Student: The target is an ArnR1-like winged helix-turn-helix domain-containing protein from unclassified Thermoplasmatales: MENELELIKRHIHVFKILKEKQPLGINKLSEITKYPKHMIRYSLRILEQDKLIKPSSKGAITSKESSEVMKLFKKSLDKIGRTIEEIKREN

The starting nanobody is: EVQLVESGGGLVQPGGSLRLSCAASGFTISSYVMAWFRQAPGKEREFVAESAWPGIPSYGASVVGRFTMSRDDSKNTVYLQMNSLRAEDTAVYYCAATSLDSDSLPFDYWGQGTLVTVSS

In silico complex, binder last:
Amino acid sequence: MENELELIKRHIHVFKILKEKQPLGINKLSEITKYPKHMIRYSLRILEQDKLIKPSSKGAITSKESSEVMKLFKKSLDKIGRTIEEIKREN
Amino acid sequence: EVQLVESGGGLVQPGGSLRLSCAASGFTISSYVMAWFRQAPGKEREFVAESAWPGIPSYGASVVGRFTMSRDDSKNTVYLQMNSLRAEDTAVYYCAATSLDSDSLPFDYWGQGTLVTVSS
């Protein structure tokens, strides 16, 4: 559970840096975030699968769809938060 | 010449298991990011798993807990153990590789793929 939350936080952190400083490659993202390159690569892979970013010749960039995708993601986080509160009350 | 050759695909029933292999030649897998992707008909290619230095493989959300990626450096081969298979796992599975020091997200080398069909 806590590991999954830390992964989500890292993915969001990488996305926010790209939003401000795109395009960025893996090496520069690793320098900025202090995450090892393999963690950056994985976060970029997940962000790409979720349509938040895409590759370009100069590095990763945010997609045109990213604002809508982030809206849906935030709604999913709200649902998760409600489910967690239900679990805590039942136990 | 760099080559990636997948094998082990086939027809399997839901709930079943398969083990895929990807034999690499022309490079040593210990210096590369090795990965599995899959593509179902009419869909975009989907990330399945990658094994990068250091150690623990990373997985796509749709397969985590069911699939396990491993490496055998002595045979220059990576594996994908697929358990609890479902109809939605039906796809062509591709092995991919890029140098550990690559700065870009796309993989440089791809295999031809091996077909996995999950059907009753």

Tutor: Every structure and change in binding here is predicted, not measured.

Student: Numbering sequentially along each chain, the first mutant carries Val33Asp, Trp53Asn, Ser58Val and Asp103Met. On the target, the original residues respectively touch Arg41, graze His38, touch Tyr42 and hold Gly25 through Asn27. Would binding remain the same?

Tutor: No, it is predicted to fall sharply, leaving no reliable pose. No single substitution can be blamed.

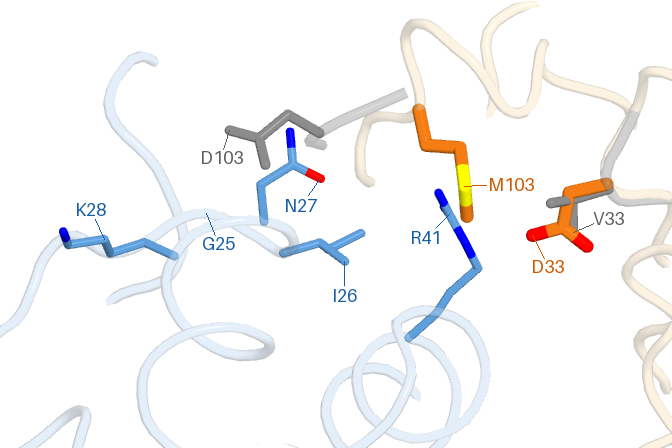
Asp103Met and Val33Asp are overlaid on the parent pose near target Ile26, Asn27 and Arg41, with old side chains gray, new ones orange and target residues blue. Dashes in these pictures mark polar contacts in a single prediction; the text goes by what most predictions agree on, which may be fewer bonds.

Student: Binder Ser58 and Tyr59 meet target Tyr42, while Ser104 meets Arg41 and Phe107 meets Arg45. Do Ser58Ile, Tyr59Phe, Ser104Ile and Phe107Asp make a weaker binder?

Tutor: Yes, much weaker in the prediction. The placement is too uncertain to say why.

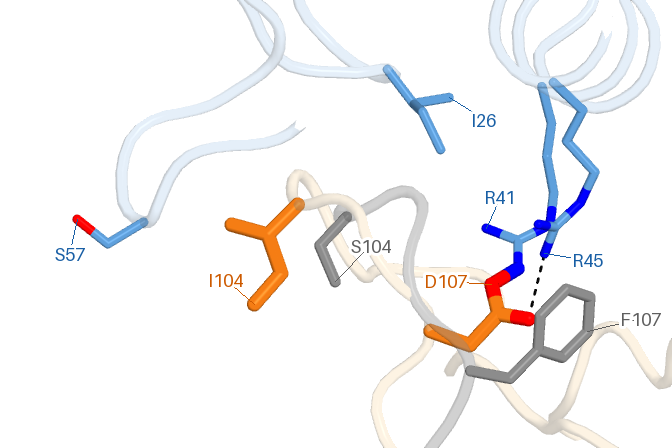
Ser104Ile and Phe107Asp are shown with target Arg41 and Arg45.

Student: Asp103, in CDR3, lies against target Gly25 and hydrogen-bonds with Ile26 and Asn27. Is Asp103Asn a help, a hindrance, or neither?

Tutor: A large predicted hindrance, with no convincing pose. Asparagine keeps the shape but loses the charge, suggesting that the target's backbone amides here prefer a carboxylate.

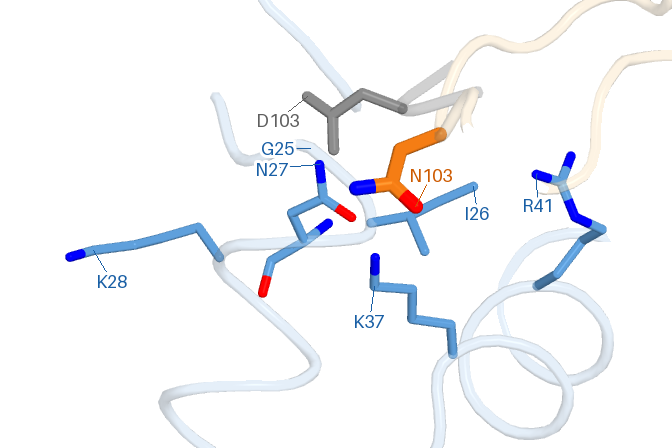
Asp103Asn is overlaid on the parent pose beside target Gly25, Ile26 and Asn27.

Student: Pro54, in CDR2, rests on target His38. How does Pro54Arg compare with the parent sequence?

Tutor: Its predicted affinity falls far short, and no dependable pose emerges. The loop may need proline's rigidity, or arginine may suit this rather basic surface poorly.

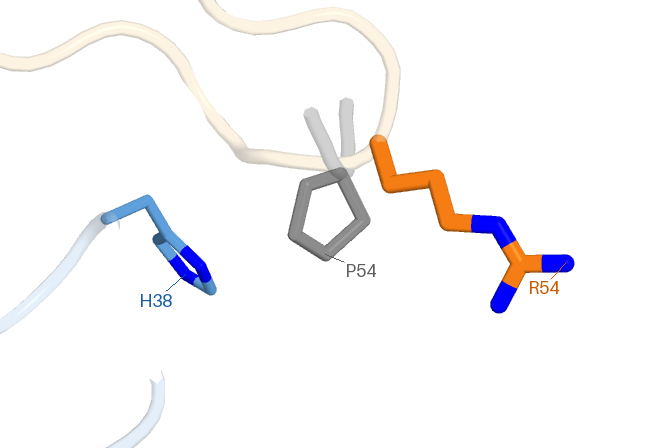
Pro54Arg is overlaid on the parent pose beside target His38.

Student: Asp103Ser replaces the aspartate bonded to target Ile26 and Asn27. Would you keep it or drop it?

Tutor: Drop it; computed binding suffers badly and the pose is unresolved. Like asparagine, serine is polar but neutral, so hydrogen-bonding ability alone seems insufficient.

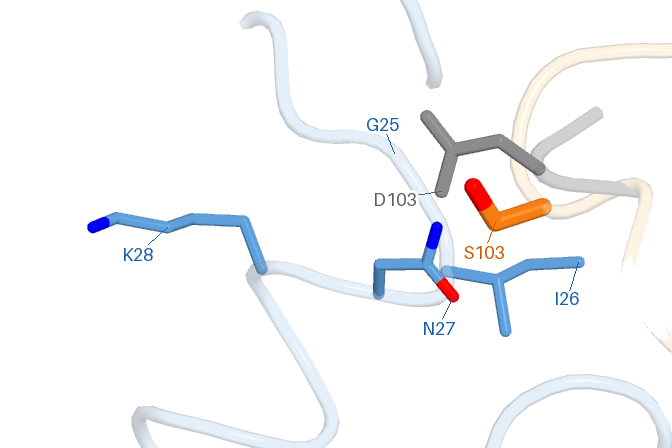
Asp103Ser is overlaid on the parent pose near target Ile26 and Asn27.

Student: Binder Glu50 forms a salt bridge with target Arg45, and Leu105 touches target Leu44, Arg45 and Glu48. With Glu50Leu and Leu105Phe, plus Pro54Met and Asp103Asn, would binding stay the same?

Tutor: No, it is expected to drop steeply, without a trustworthy pose. Asp103Asn is very damaging alone, so we learn little about its companions.

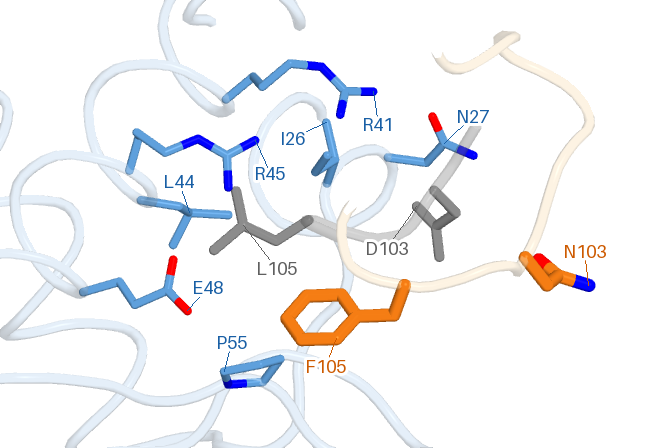
Leu105Phe and Asp103Asn are overlaid on the parent pose near target Asn27, Leu44 and Arg45.

Student: Thr98, in CDR3, only brushes target Arg41. Does Thr98Trp weaken binding?

Tutor: Yes, greatly, according to the prediction, and no clear placement remains. Perhaps the bulky ring crowds the interface or displaces CDR3.

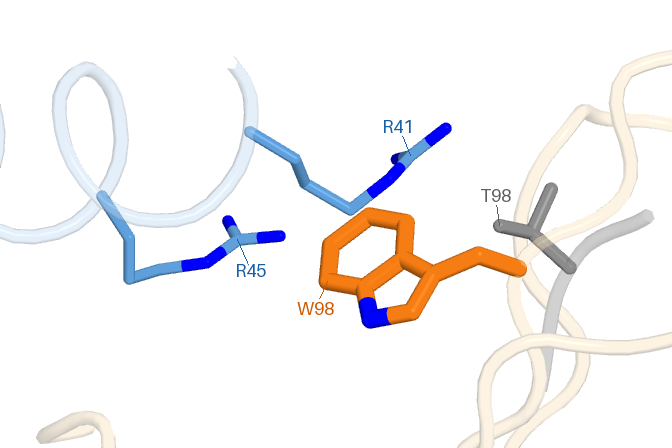
Thr98Trp is overlaid on the parent pose near target Arg41 and Arg45.

Student: Ser58, in CDR2, sits against target Tyr42. What is your verdict on Ser58Tyr?

Tutor: A predicted help, and this mutant becomes the parent sequence. Tyr58 still touches Tyr42 and also reaches target His38, with both packing and a hydrogen bond. The ring probably fills space that serine leaves empty. Framework Glu46 also gains contact with target Gln49.

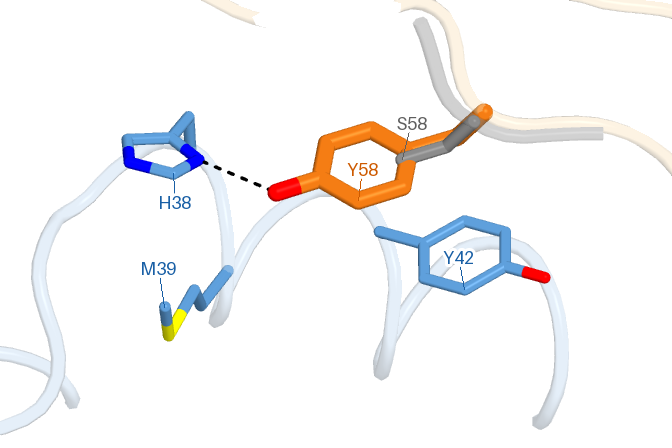
Ser58Tyr is shown with target His38, Met39 and Tyr42.

Student: Next come Thr28Ser, Tyr58Asn, Leu105Ile and Phe107Pro. Thr28 has no steady partner, Tyr58 spans target His38 and Tyr42, and the other two touch target Arg45. How does this mutant compare?

Tutor: It falls short in predicted affinity. Asn58 loses His38, Pro107 hardly reaches Arg45, and Ile105 now packs toward target Ile26, Pro55 and Ala60. Binder Asp103 also loses some hydrogen bonding. Any of these could contribute.

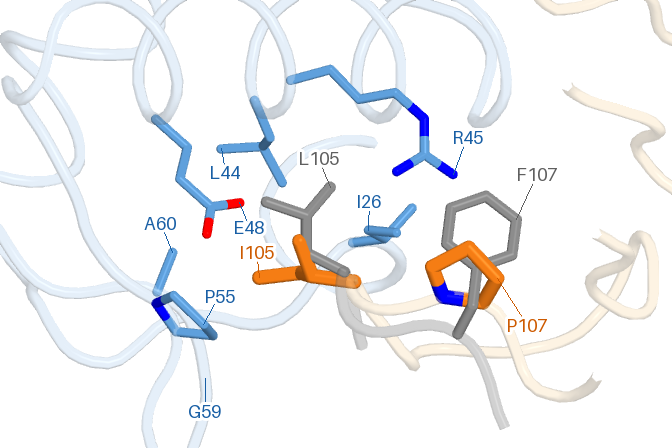
Leu105Ile and Phe107Pro are shown with target Leu44, Arg45 and Pro55.

Student: Would you keep Leu105Ile alone, given that the leucine lies against target Leu44, Arg45 and Glu48?

Tutor: Drop it; modelled binding suffers. Isoleucine retains Leu44 and the backbone hydrogen bond to Arg45, but trades packing against Arg45 and Glu48 for target Pro55 and Ala60. In this version of the loop, it may fit the target helix less well.

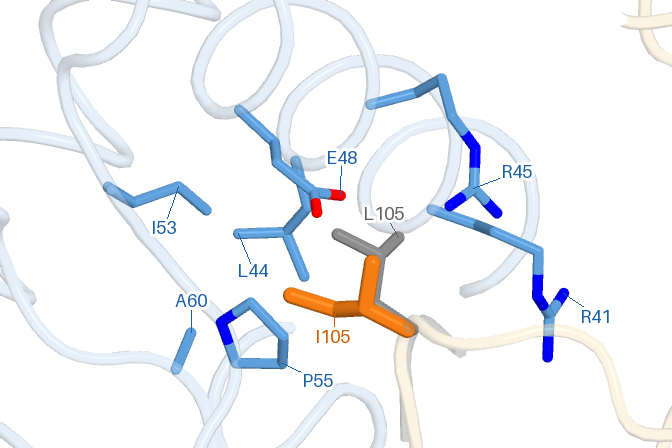
Leu105Ile is shown with target Leu44, Arg45, Glu48, Pro55 and Ala60.

Student: Pro106, in CDR3, leans on target Pro55. If Pro106Ile were the only difference, would binding remain the same?

Tutor: No, it is predicted to decrease. Ile106 merely skims target Pro55 and Ser56. Despite gains elsewhere, including a salt bridge from binder Glu50 to target Arg41, the framework loses contacts with target Arg45, Gln49 and Lys51. Those losses may outweigh the gains.

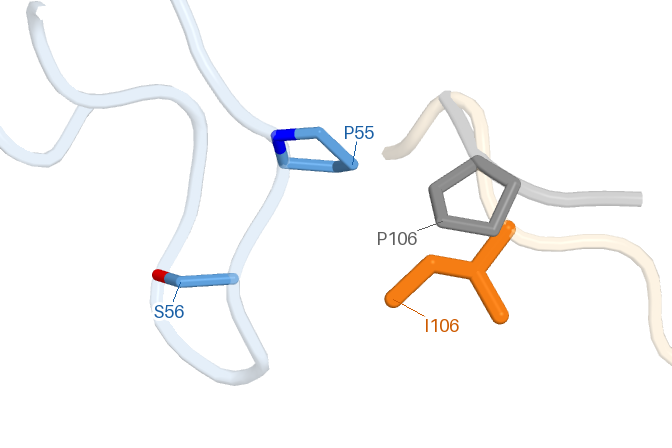
Pro106Ile is shown with target Pro55 and Ser56.

Student: Binder Thr98 grazes target Arg41, and Ser104 bonds to it through the backbone. Do Thr98Val and Ser104Thr, combined with Leu105Ile and Pro106Ile, make a weaker binder?

Tutor: No, a stronger one in the prediction, and all four enter the parent sequence. Ile105 now lies against target Arg41, Leu44, Arg45, Glu48 and Pro55, while Ile106 settles onto Pro55 and Ser56. Val98 and Thr104 keep their predecessors' contacts. Since each isoleucine hurts alone, the gain seems to depend on the combination, perhaps because these beta-branched residues shape the loop together.

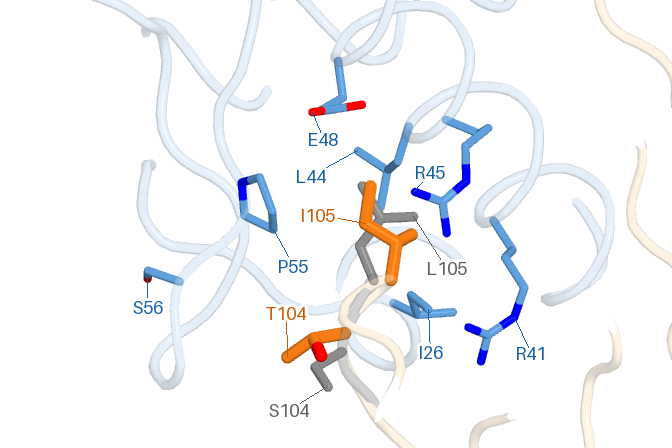
Leu105Ile and Ser104Thr are shown with target Arg41, Leu44, Arg45 and Pro55.

Student: Ser99, in CDR3, scarcely reaches target Arg41. Is Ser99Arg a help or a hindrance?

Tutor: Neither, really, for predicted binding, so Ser99 stays. Arginine also remains marginal to the interface, which may explain the tolerance. Binder Thr104 picks up target Ser57 without evident benefit.

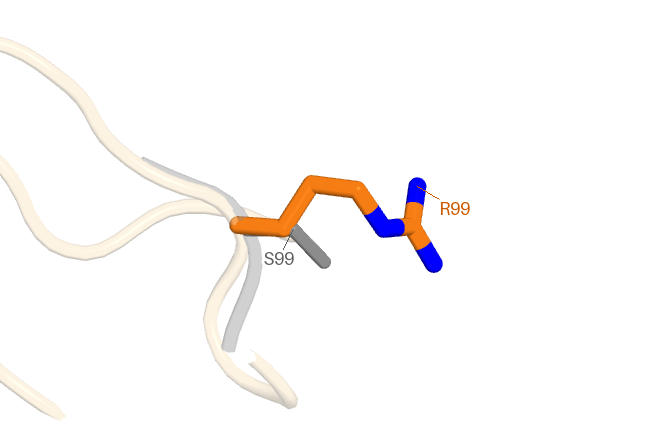
Ser99Arg is shown with no target residue near enough to draw.

Student: Trp53, in CDR2, has no steady target contact in this parent sequence. How does Trp53Ser compare?

Tutor: It matches closely in computed affinity and is not carried forward. Serine finds no partner either, so the ring appears dispensable. A backbone hydrogen bond to target Arg41 passes from binder Ser102 to Leu100.

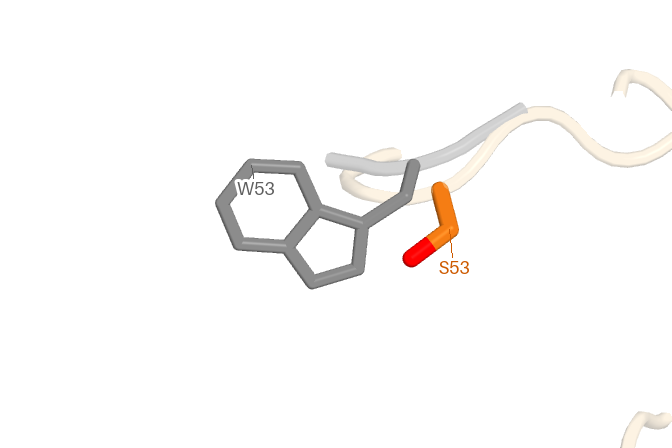
Trp53Ser is shown with no target residue in drawing range.

Student: Binder Tyr58 holds target His38 and Tyr42, while Val98, Thr104 and Ile105 all border target Arg41. Would you keep a mutant with Tyr58Asp, Val98Thr, Thr104Asn and Ile105Leu?

Tutor: Drop it; predicted binding suffers greatly. The binder shifts, Asp58 loses His38, and Leu105 packs only against target Leu44 and Arg45. Binder Ile106 and Phe107 lose their packing against target Pro55 and Arg45, respectively. Removing the ring and breaking up the CDR3 combination may both matter.

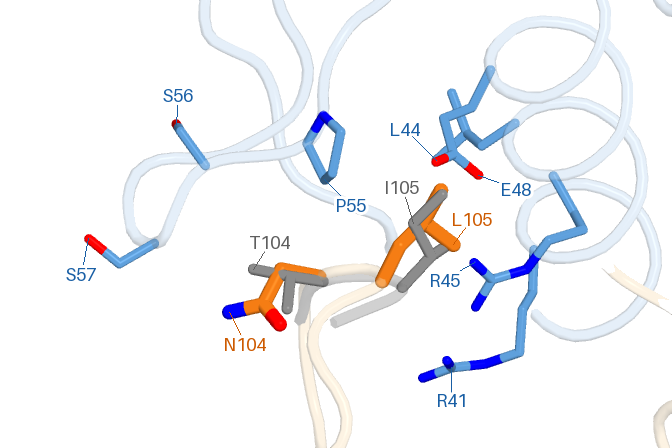
Ile105Leu and Thr104Asn are shown with target Arg41, Leu44, Arg45 and Pro55.

Student: Binder Tyr59 bonds through its backbone to target Tyr42, and Ile105, Ile106 and Phe107 cover the target around Arg45 and Pro55. With Tyr59Trp, Ile105Tyr, Ile106Leu and Phe107Tyr, would binding hold steady?

Tutor: No, it is expected to decrease. Trp59 keeps the backbone bond, but Tyr105 gives up target Arg41 and Pro55 while gaining Ile53, and Leu106 loses target Ser56. Tyr107 only grazes Arg45, which also loses its salt bridge to binder Glu50. The added bulk may disturb this cluster, though no substitution is isolated.

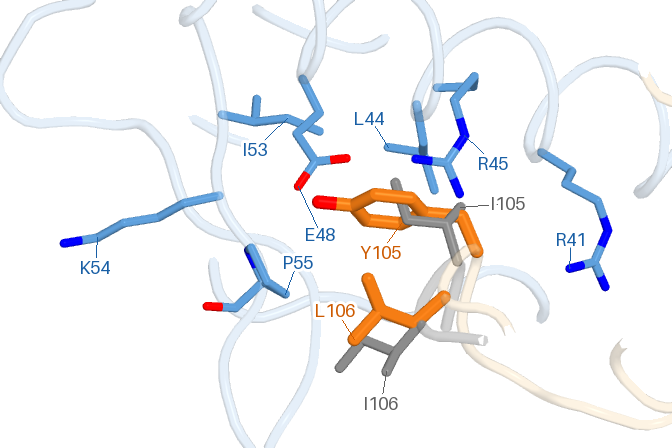
Ile105Tyr and Ile106Leu are shown with target Arg45, Ile53 and Pro55.

Student: Which design is best overall?

Tutor: The one carrying Ser58Tyr, Thr98Val, Ser104Thr, Leu105Ile and Pro106Ile: EVQLVESGGGLVQPGGSLRLSCAASGFTISSYVMAWFRQAPGKEREFVAESAWPGIPYYGASVVGRFTMSRDDSKNTVYLQMNSLRAEDTAVYYCAAVSLDSDTIIFDYWGQGTLVTVSS

It is predicted to bind far better than the starting nanobody, with moderate confidence in its interface.

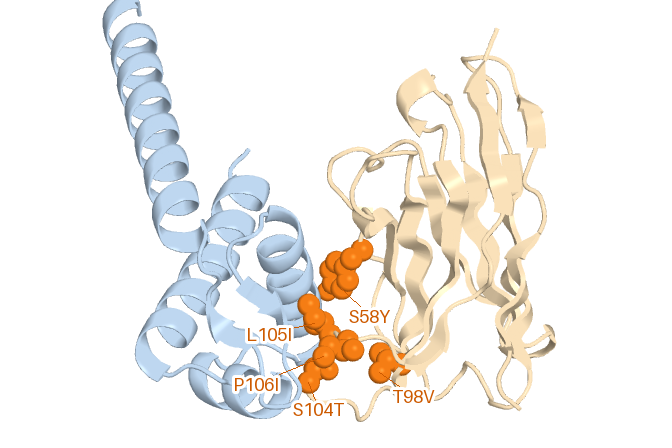
The whole final complex shows the target in pale blue, the binder in pale orange and side chains changed from the start as orange spheres.

Student: What does this target want from a binder?

Tutor: The predictions favor aspartate at binder position 103 against target Gly25 through Asn27, and tyrosine at 58 across target His38 and Tyr42. They favor surrounding target Arg45 with the acidic Glu50 and the rings of Phe37, Phe47 and Phe107, although none of these is tested alone. Isoleucines at 105 and 106 suit the target's Leu44 and Pro55 patch when they come together with Val98 and Thr104.

They disfavor neutral replacements at 103, arginine at 54, tryptophan at 98, and either isoleucine introduced singly. Positions 53 and 99 appear to leave room for variation.